Mutating a minibinder against a Sutterellaceae TetR regulator

The target is a TetR family transcriptional regulator from Sutterellaceae.

Target sequence: MPGSRNRDDFIAAAKSLFASRGVDGVTMRNIADALGLTQAALYYHFTSKDELYLAVLERTAEGTIANLKAAVKSHRKPVERLRALLTELCRALYEDQDRGRLLLRSLIDEDKERGKVLGEGVFGEGFRLFQSEAAKIWPELDSGEITLSLIASCSYAYTLSDMRLHLPGIAKETPSPVAYADHLIRVLKIGDAS

Starting binder sequence: SEAEIEELRMLAKMKADQLQEGLKSGEMSREEAKKKLRMFLRGLYRDNPQYKEELIEEAEKMGEQLGLQEIVEEFKEFVNQ

Every structure and every change in binding described here comes from prediction, not from measurement.

1. With L11I in the binder's first helix, the target is predicted to be engaged better than by the starting design. Leucine and isoleucine both rest against target Q39, A40 and Y43. Elsewhere, binder F40 gains contact with target T47, and binder N48 loses a hydrogen bond to target R29. The contacts give no clear explanation, though branching nearer the backbone may suit this patch. L11I is kept, making this variant the reference, the best design so far, on which the next mutation is made.

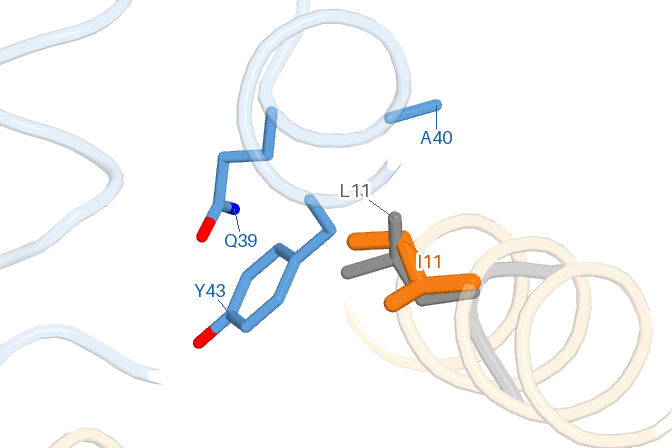
L11I, with the old side chain in gray, the new one in orange, and target Q39, A40 and Y43 in blue. Each close-up shows one of several predicted models, with close polar atoms joined by dashes; the text goes by what most predictions agree on, which may be fewer bonds.

2. As a result of M14L, also in the first helix, predicted affinity decreases. Methionine lies against target Y43 and Y44, whereas leucine reaches only target A40. Both are hydrophobic, so the loss probably reflects shape: a long, flexible chain can settle against aromatic rings that a shorter, forked one misses. M14 stays.

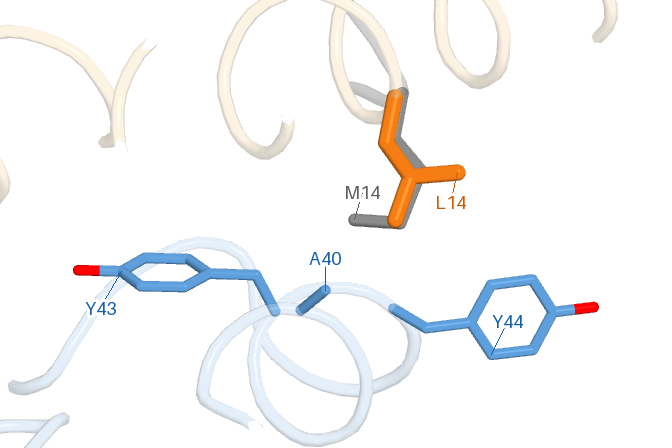
M14L beside target A40, Y43 and Y44.

3. The M39E variant, altered in the second helix, is predicted to bind about as tightly as the reference. Methionine only grazes target T47, S48 and E51, while glutamate settles against T47 and S48 and hydrogen-bonds to the latter. Target R29 regains its hydrogen bond with binder N48 but loses its salt bridge with binder E7. These changes may cancel, and the mutation is not kept.

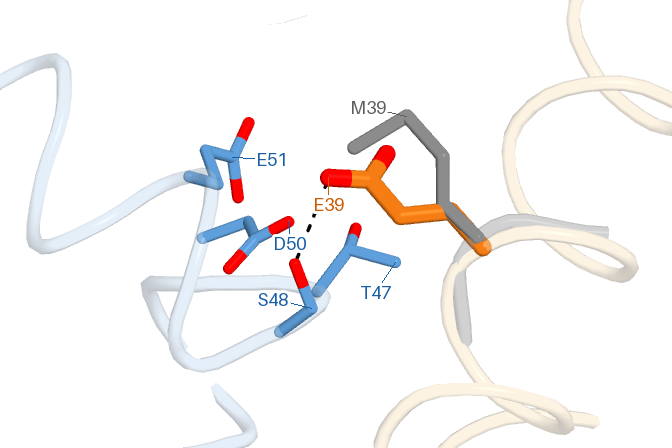
M39E with target T47, S48, D50 and E51.

4. With M14W in place, the binder is predicted to underperform the reference by a wide margin. Tryptophan trades methionine's contacts with target Y43 and Y44 for target A40. Binder E7 also loses its hydrogen bond to target Q39, and binder Q18 its packing against target Y44, suggesting that the bulky ring disturbs neighbours along the helix. The reference stands.

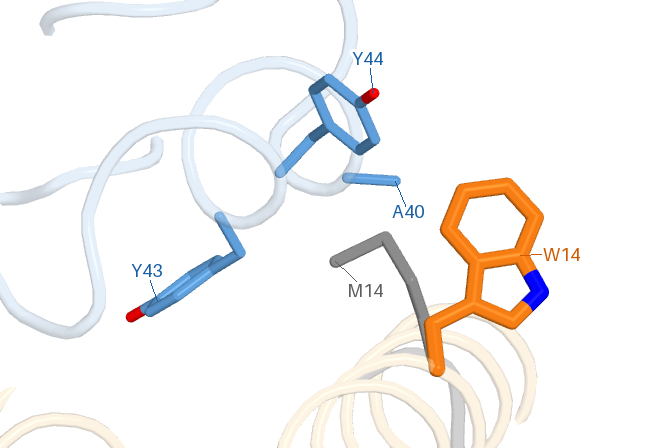
M14W near target A40, Y43 and Y44.

5. With M14I in place, the target is engaged worse than by the reference, according to the prediction. Isoleucine merely brushes target A40 and Y44 and loses Y43, and a restored hydrogen bond from binder N48 to target R29 does not compensate. Methionine is retained, its slender, unbranched chain apparently reaching the tyrosines best.

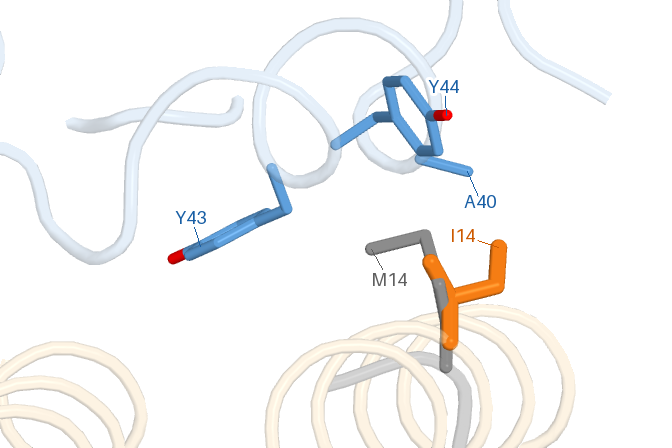
M14I alongside target A40, Y43 and Y44.

6. As a result of D47E, in the second helix, predicted affinity increases. Glutamate preserves aspartate's contact with target T27, its hydrogen bond to the backbone of target M28 and its salt bridge with target K49, and adds packing against K49. The extra methylene plausibly lets the side chain lie along the lysine while the carboxylate keeps its partners. D47E joins L11I in the new reference.

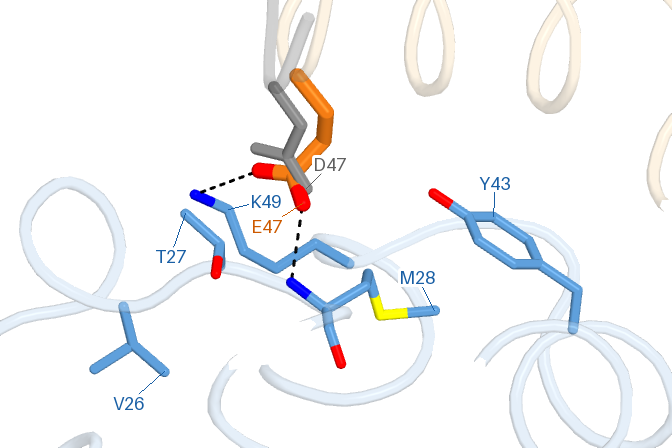
D47E among target V26, T27, M28, Y43 and K49.

7. The modelled complex with the R42E variant is about as tight as with the reference. Neither residue at this second-helix position keeps in contact with the target, which probably explains why reversing the charge matters so little. Binder E47 picks up packing against target M28, without evident benefit. R42 stays.

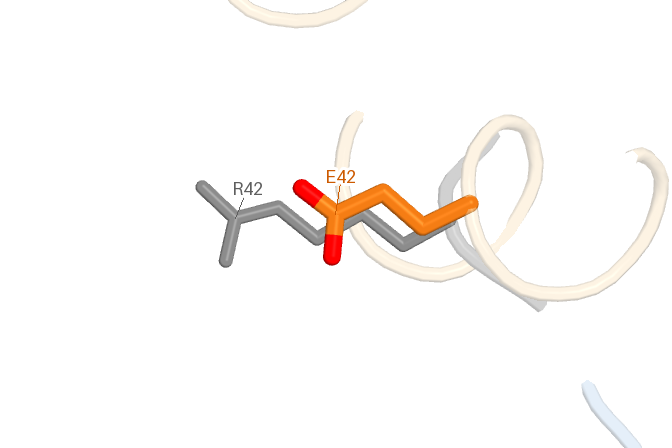
R42E, with no target residue close enough to be drawn.

8. With E60K in the third helix, the binder is expected to roughly match the reference. Neither glutamate nor lysine has a lasting partner on the target, so there is no interface salt bridge to break and none is formed. The mutation is set aside.

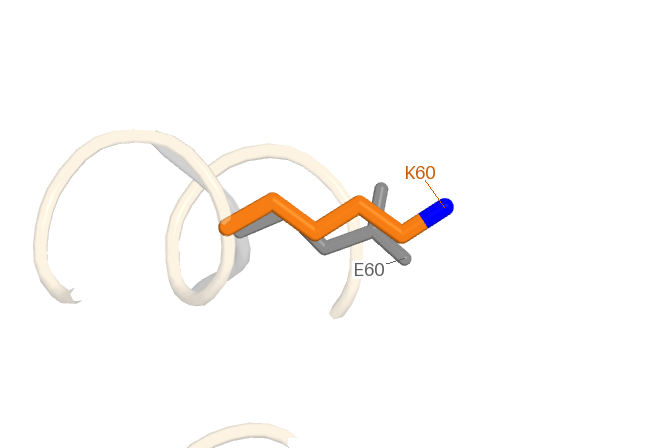
E60K, with the target too distant to appear.

9. With Q18Y in the first helix, the target is predicted to be engaged worse than by the reference. Glutamine leans on target Y44 and hydrogen-bonds to its backbone, while the new tyrosine makes no persistent contact. An aromatic ring might seem a natural partner for Y44, but the site appears to prefer an amide placed to meet the backbone. Q18 is retained.

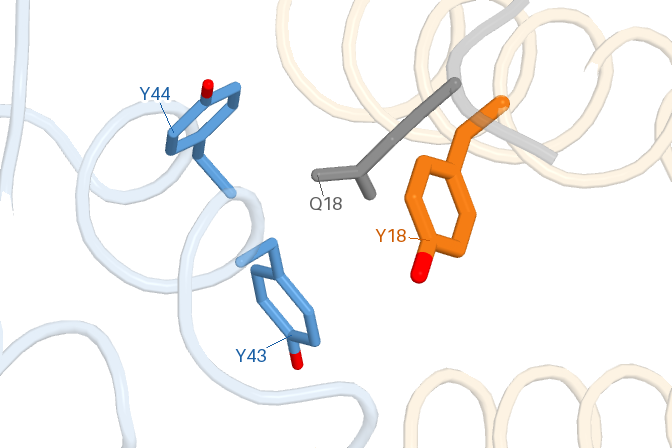
Q18Y beside target Y43 and Y44.

10. After K36Q, in the second helix, predicted affinity holds. In the reference, lysine only skims target T47 and E51, and glutamine replaces this with a hydrogen bond to T47. Exchanging a loose charge attraction for a probably exposed hydrogen bond may be an even trade. The reference is unchanged.

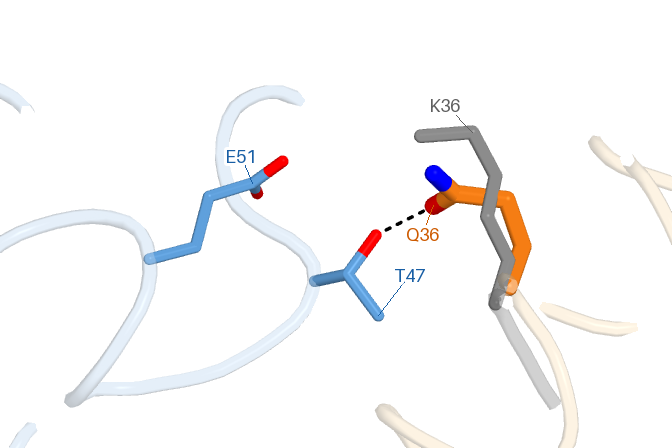
K36Q with target T47 and E51.

11. The E47M variant is predicted to bind less tightly than the reference. Methionine still rests against target T27 and K49, but the hydrogen bond to the target's M28 backbone and the salt bridge with K49 disappear. Because the packing survives, the comparison suggests that the carboxylate itself contributes. E47 stays.

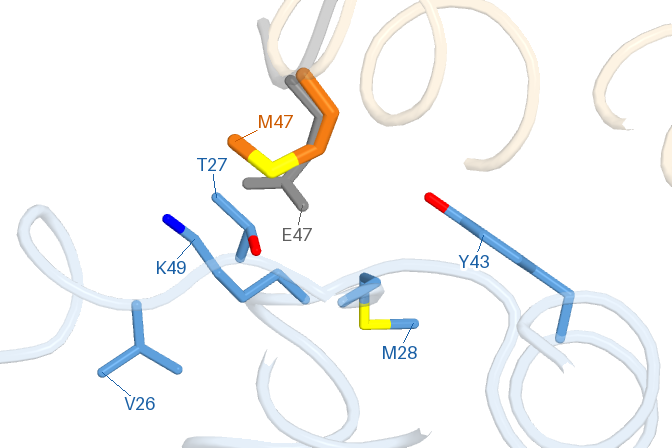
E47M amid target V26, T27, M28, Y43 and K49.

12. With E64K in place, the binder about matches the reference in predicted binding. This third-helix position has no stable contact with the target under either charge. Binder E47 adds packing against target M28, as in step 7, again with no apparent reward. The mutation is not carried forward.

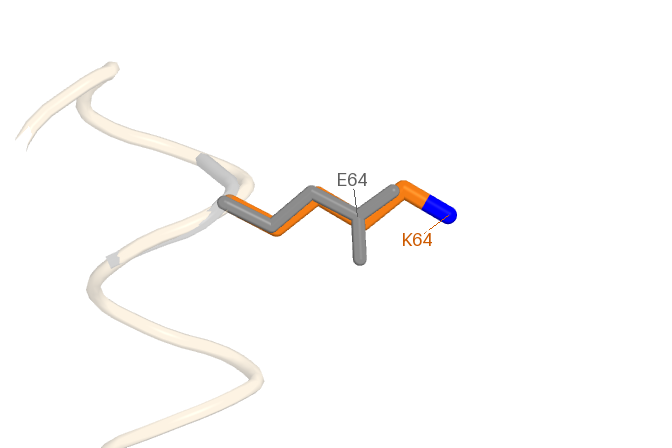
E64K, with no target residue within drawing range.

13. With I11V in place, the target is expected to be engaged about as well as by the reference. Valine meets target Q39, A40 and Y43 just as isoleucine does. Both branch at the beta carbon, unlike the original leucine, which supports the idea that shape near the backbone matters more here than length. I11 remains.

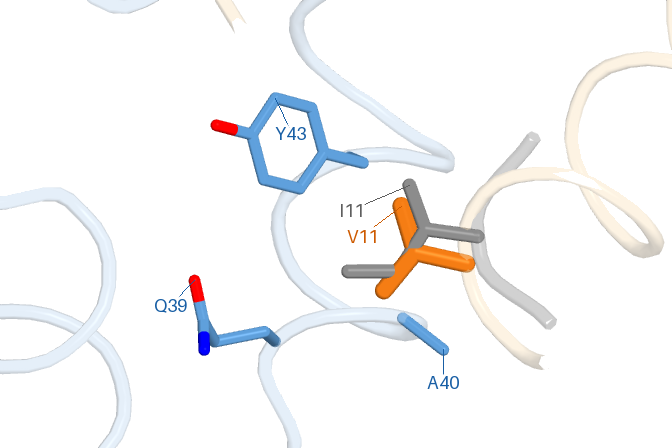
I11V next to target Q39, A40 and Y43.

14. As a result of E47N, predicted affinity decreases sharply. Asparagine gives up the packing against target T27 and K49, the hydrogen bond to the target's M28 backbone and the salt bridge, leaving a faint touch on target Y43. Being both shorter and neutral, it seems to lack the reach that methionine offers and the charge that aspartate offers. Glutamate is kept.

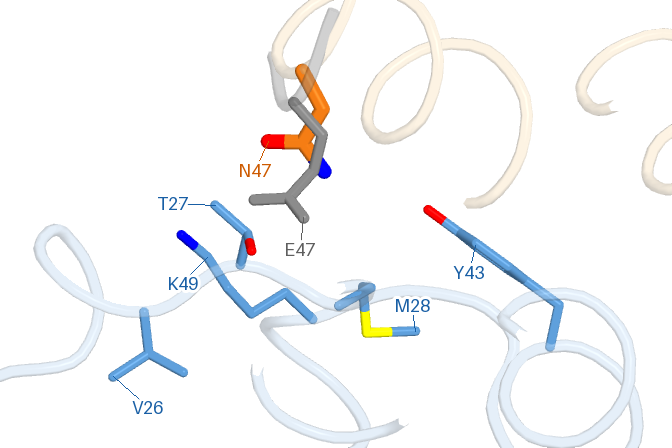
E47N with target V26, T27, M28, Y43 and K49.

15. The modelled complex with the F40Y variant is less tight than with the reference. Either ring extends from the second helix to target Y43, while binder E47 shifts its packing from target K49 to target M28. The contacts do not clearly explain the loss, although the added hydroxyl may be awkward to accommodate. F40 stays.

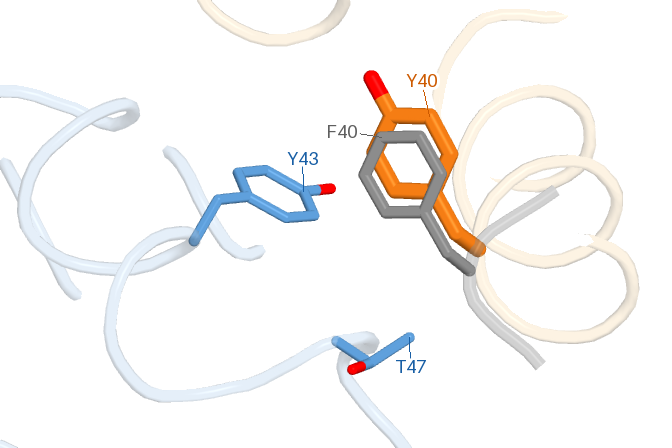
F40Y beside target Y43 and T47.

16. With E27K in place, the binder is predicted to perform about as well as the reference. The residue sits in the loop between the binder's first and second helices and makes no sustained target contact before or after, so its charge seems unimportant to binding. The reference stands.

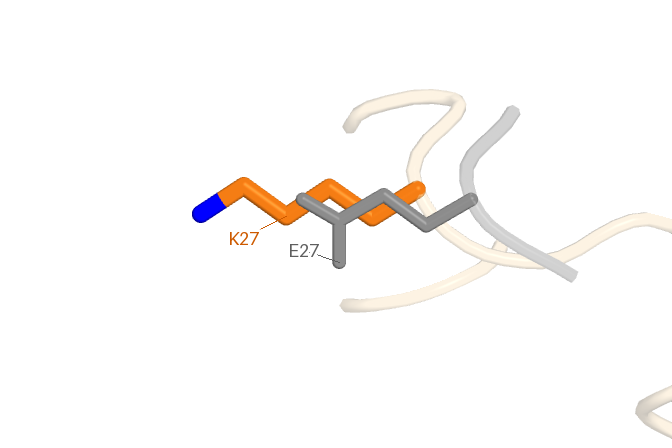
E27K, with no target residue near enough to show.

17. With F40Q in place, the target is predicted to be engaged far worse than by the reference. Glutamine contacts target T47 but abandons target Y43. Tyrosine keeps that ring contact and costs less, so the position appears to need an aromatic surface, preferably a nonpolar one. Phenylalanine is retained.

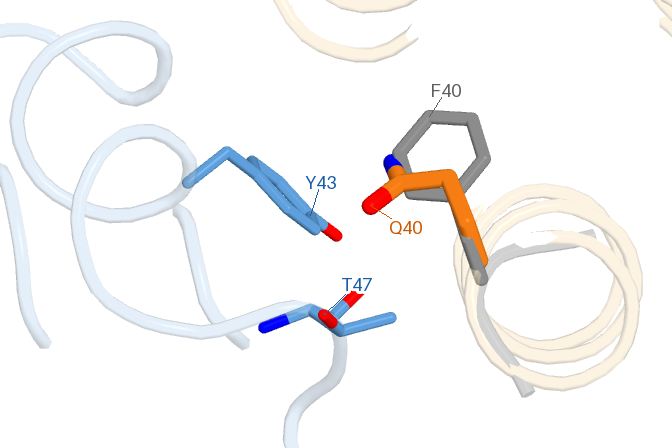
F40Q near target Y43 and T47.

18. As a result of E47K, predicted affinity falls steeply. The variant cannot be placed reliably on the target, so its contacts are unknown. A likely cause is that lysine brings positive charge next to target K49 and cannot accept a hydrogen bond from the target's M28 backbone as glutamate can. The mutation is discarded.

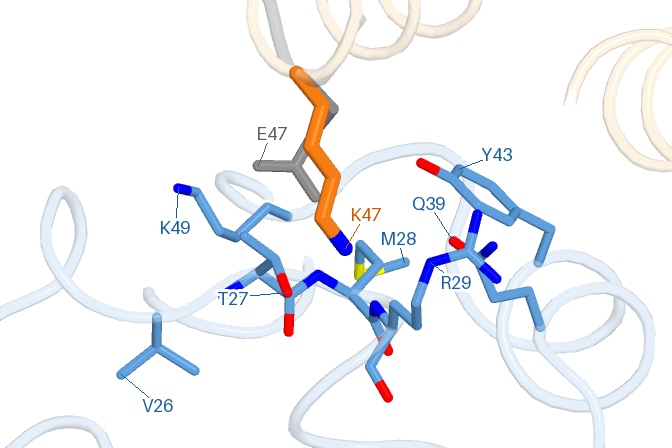
E47K, laid onto the reference's pose, with target V26, T27, M28, R29, Q39, Y43 and K49.

The best design overall carries L11I and D47E, and it is predicted to bind far better than the starting design, with a confidently modelled interface.

Final binder sequence: SEAEIEELRMIAKMKADQLQEGLKSGEMSREEAKKKLRMFLRGLYRENPQYKEELIEEAEKMGEQLGLQEIVEEFKEFVNQ

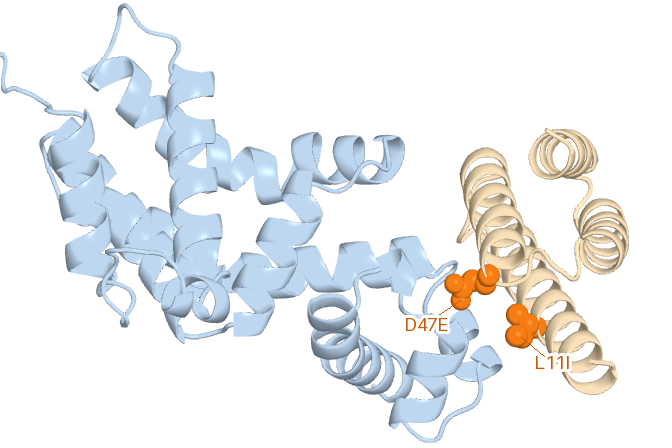
The whole final complex, with the target in pale blue, the binder in pale orange, and the side chains changed by L11I and D47E as orange spheres.

The predictions favor a binder that surrounds target Y43 with well-fitted nonpolar side chains: beta-branched isoleucine or valine at position 11, flexible methionine at 14 and phenylalanine at 40. Around this patch they favor specific polar partners, namely glutamine at 18 for the backbone of target Y44, and glutamate at 47, with the length and charge to engage target K49 and the target's M28 backbone. The final model also pairs binder E7 with target R29 and Q39, binder K15 and L44 with target Y43, and binder R46 with target D50, although no step tests these positions.

The changes to avoid, by these predictions, are branched or bulky residues at binder position 14, tyrosine at 18, added polarity or loss of the ring at 40, and neutral or positive residues at 47. The polar swaps at 36 and 39 add hydrogen bonds without improving predicted binding, and charge reversals away from the interface, at 27, 42, 60 and 64, make little difference.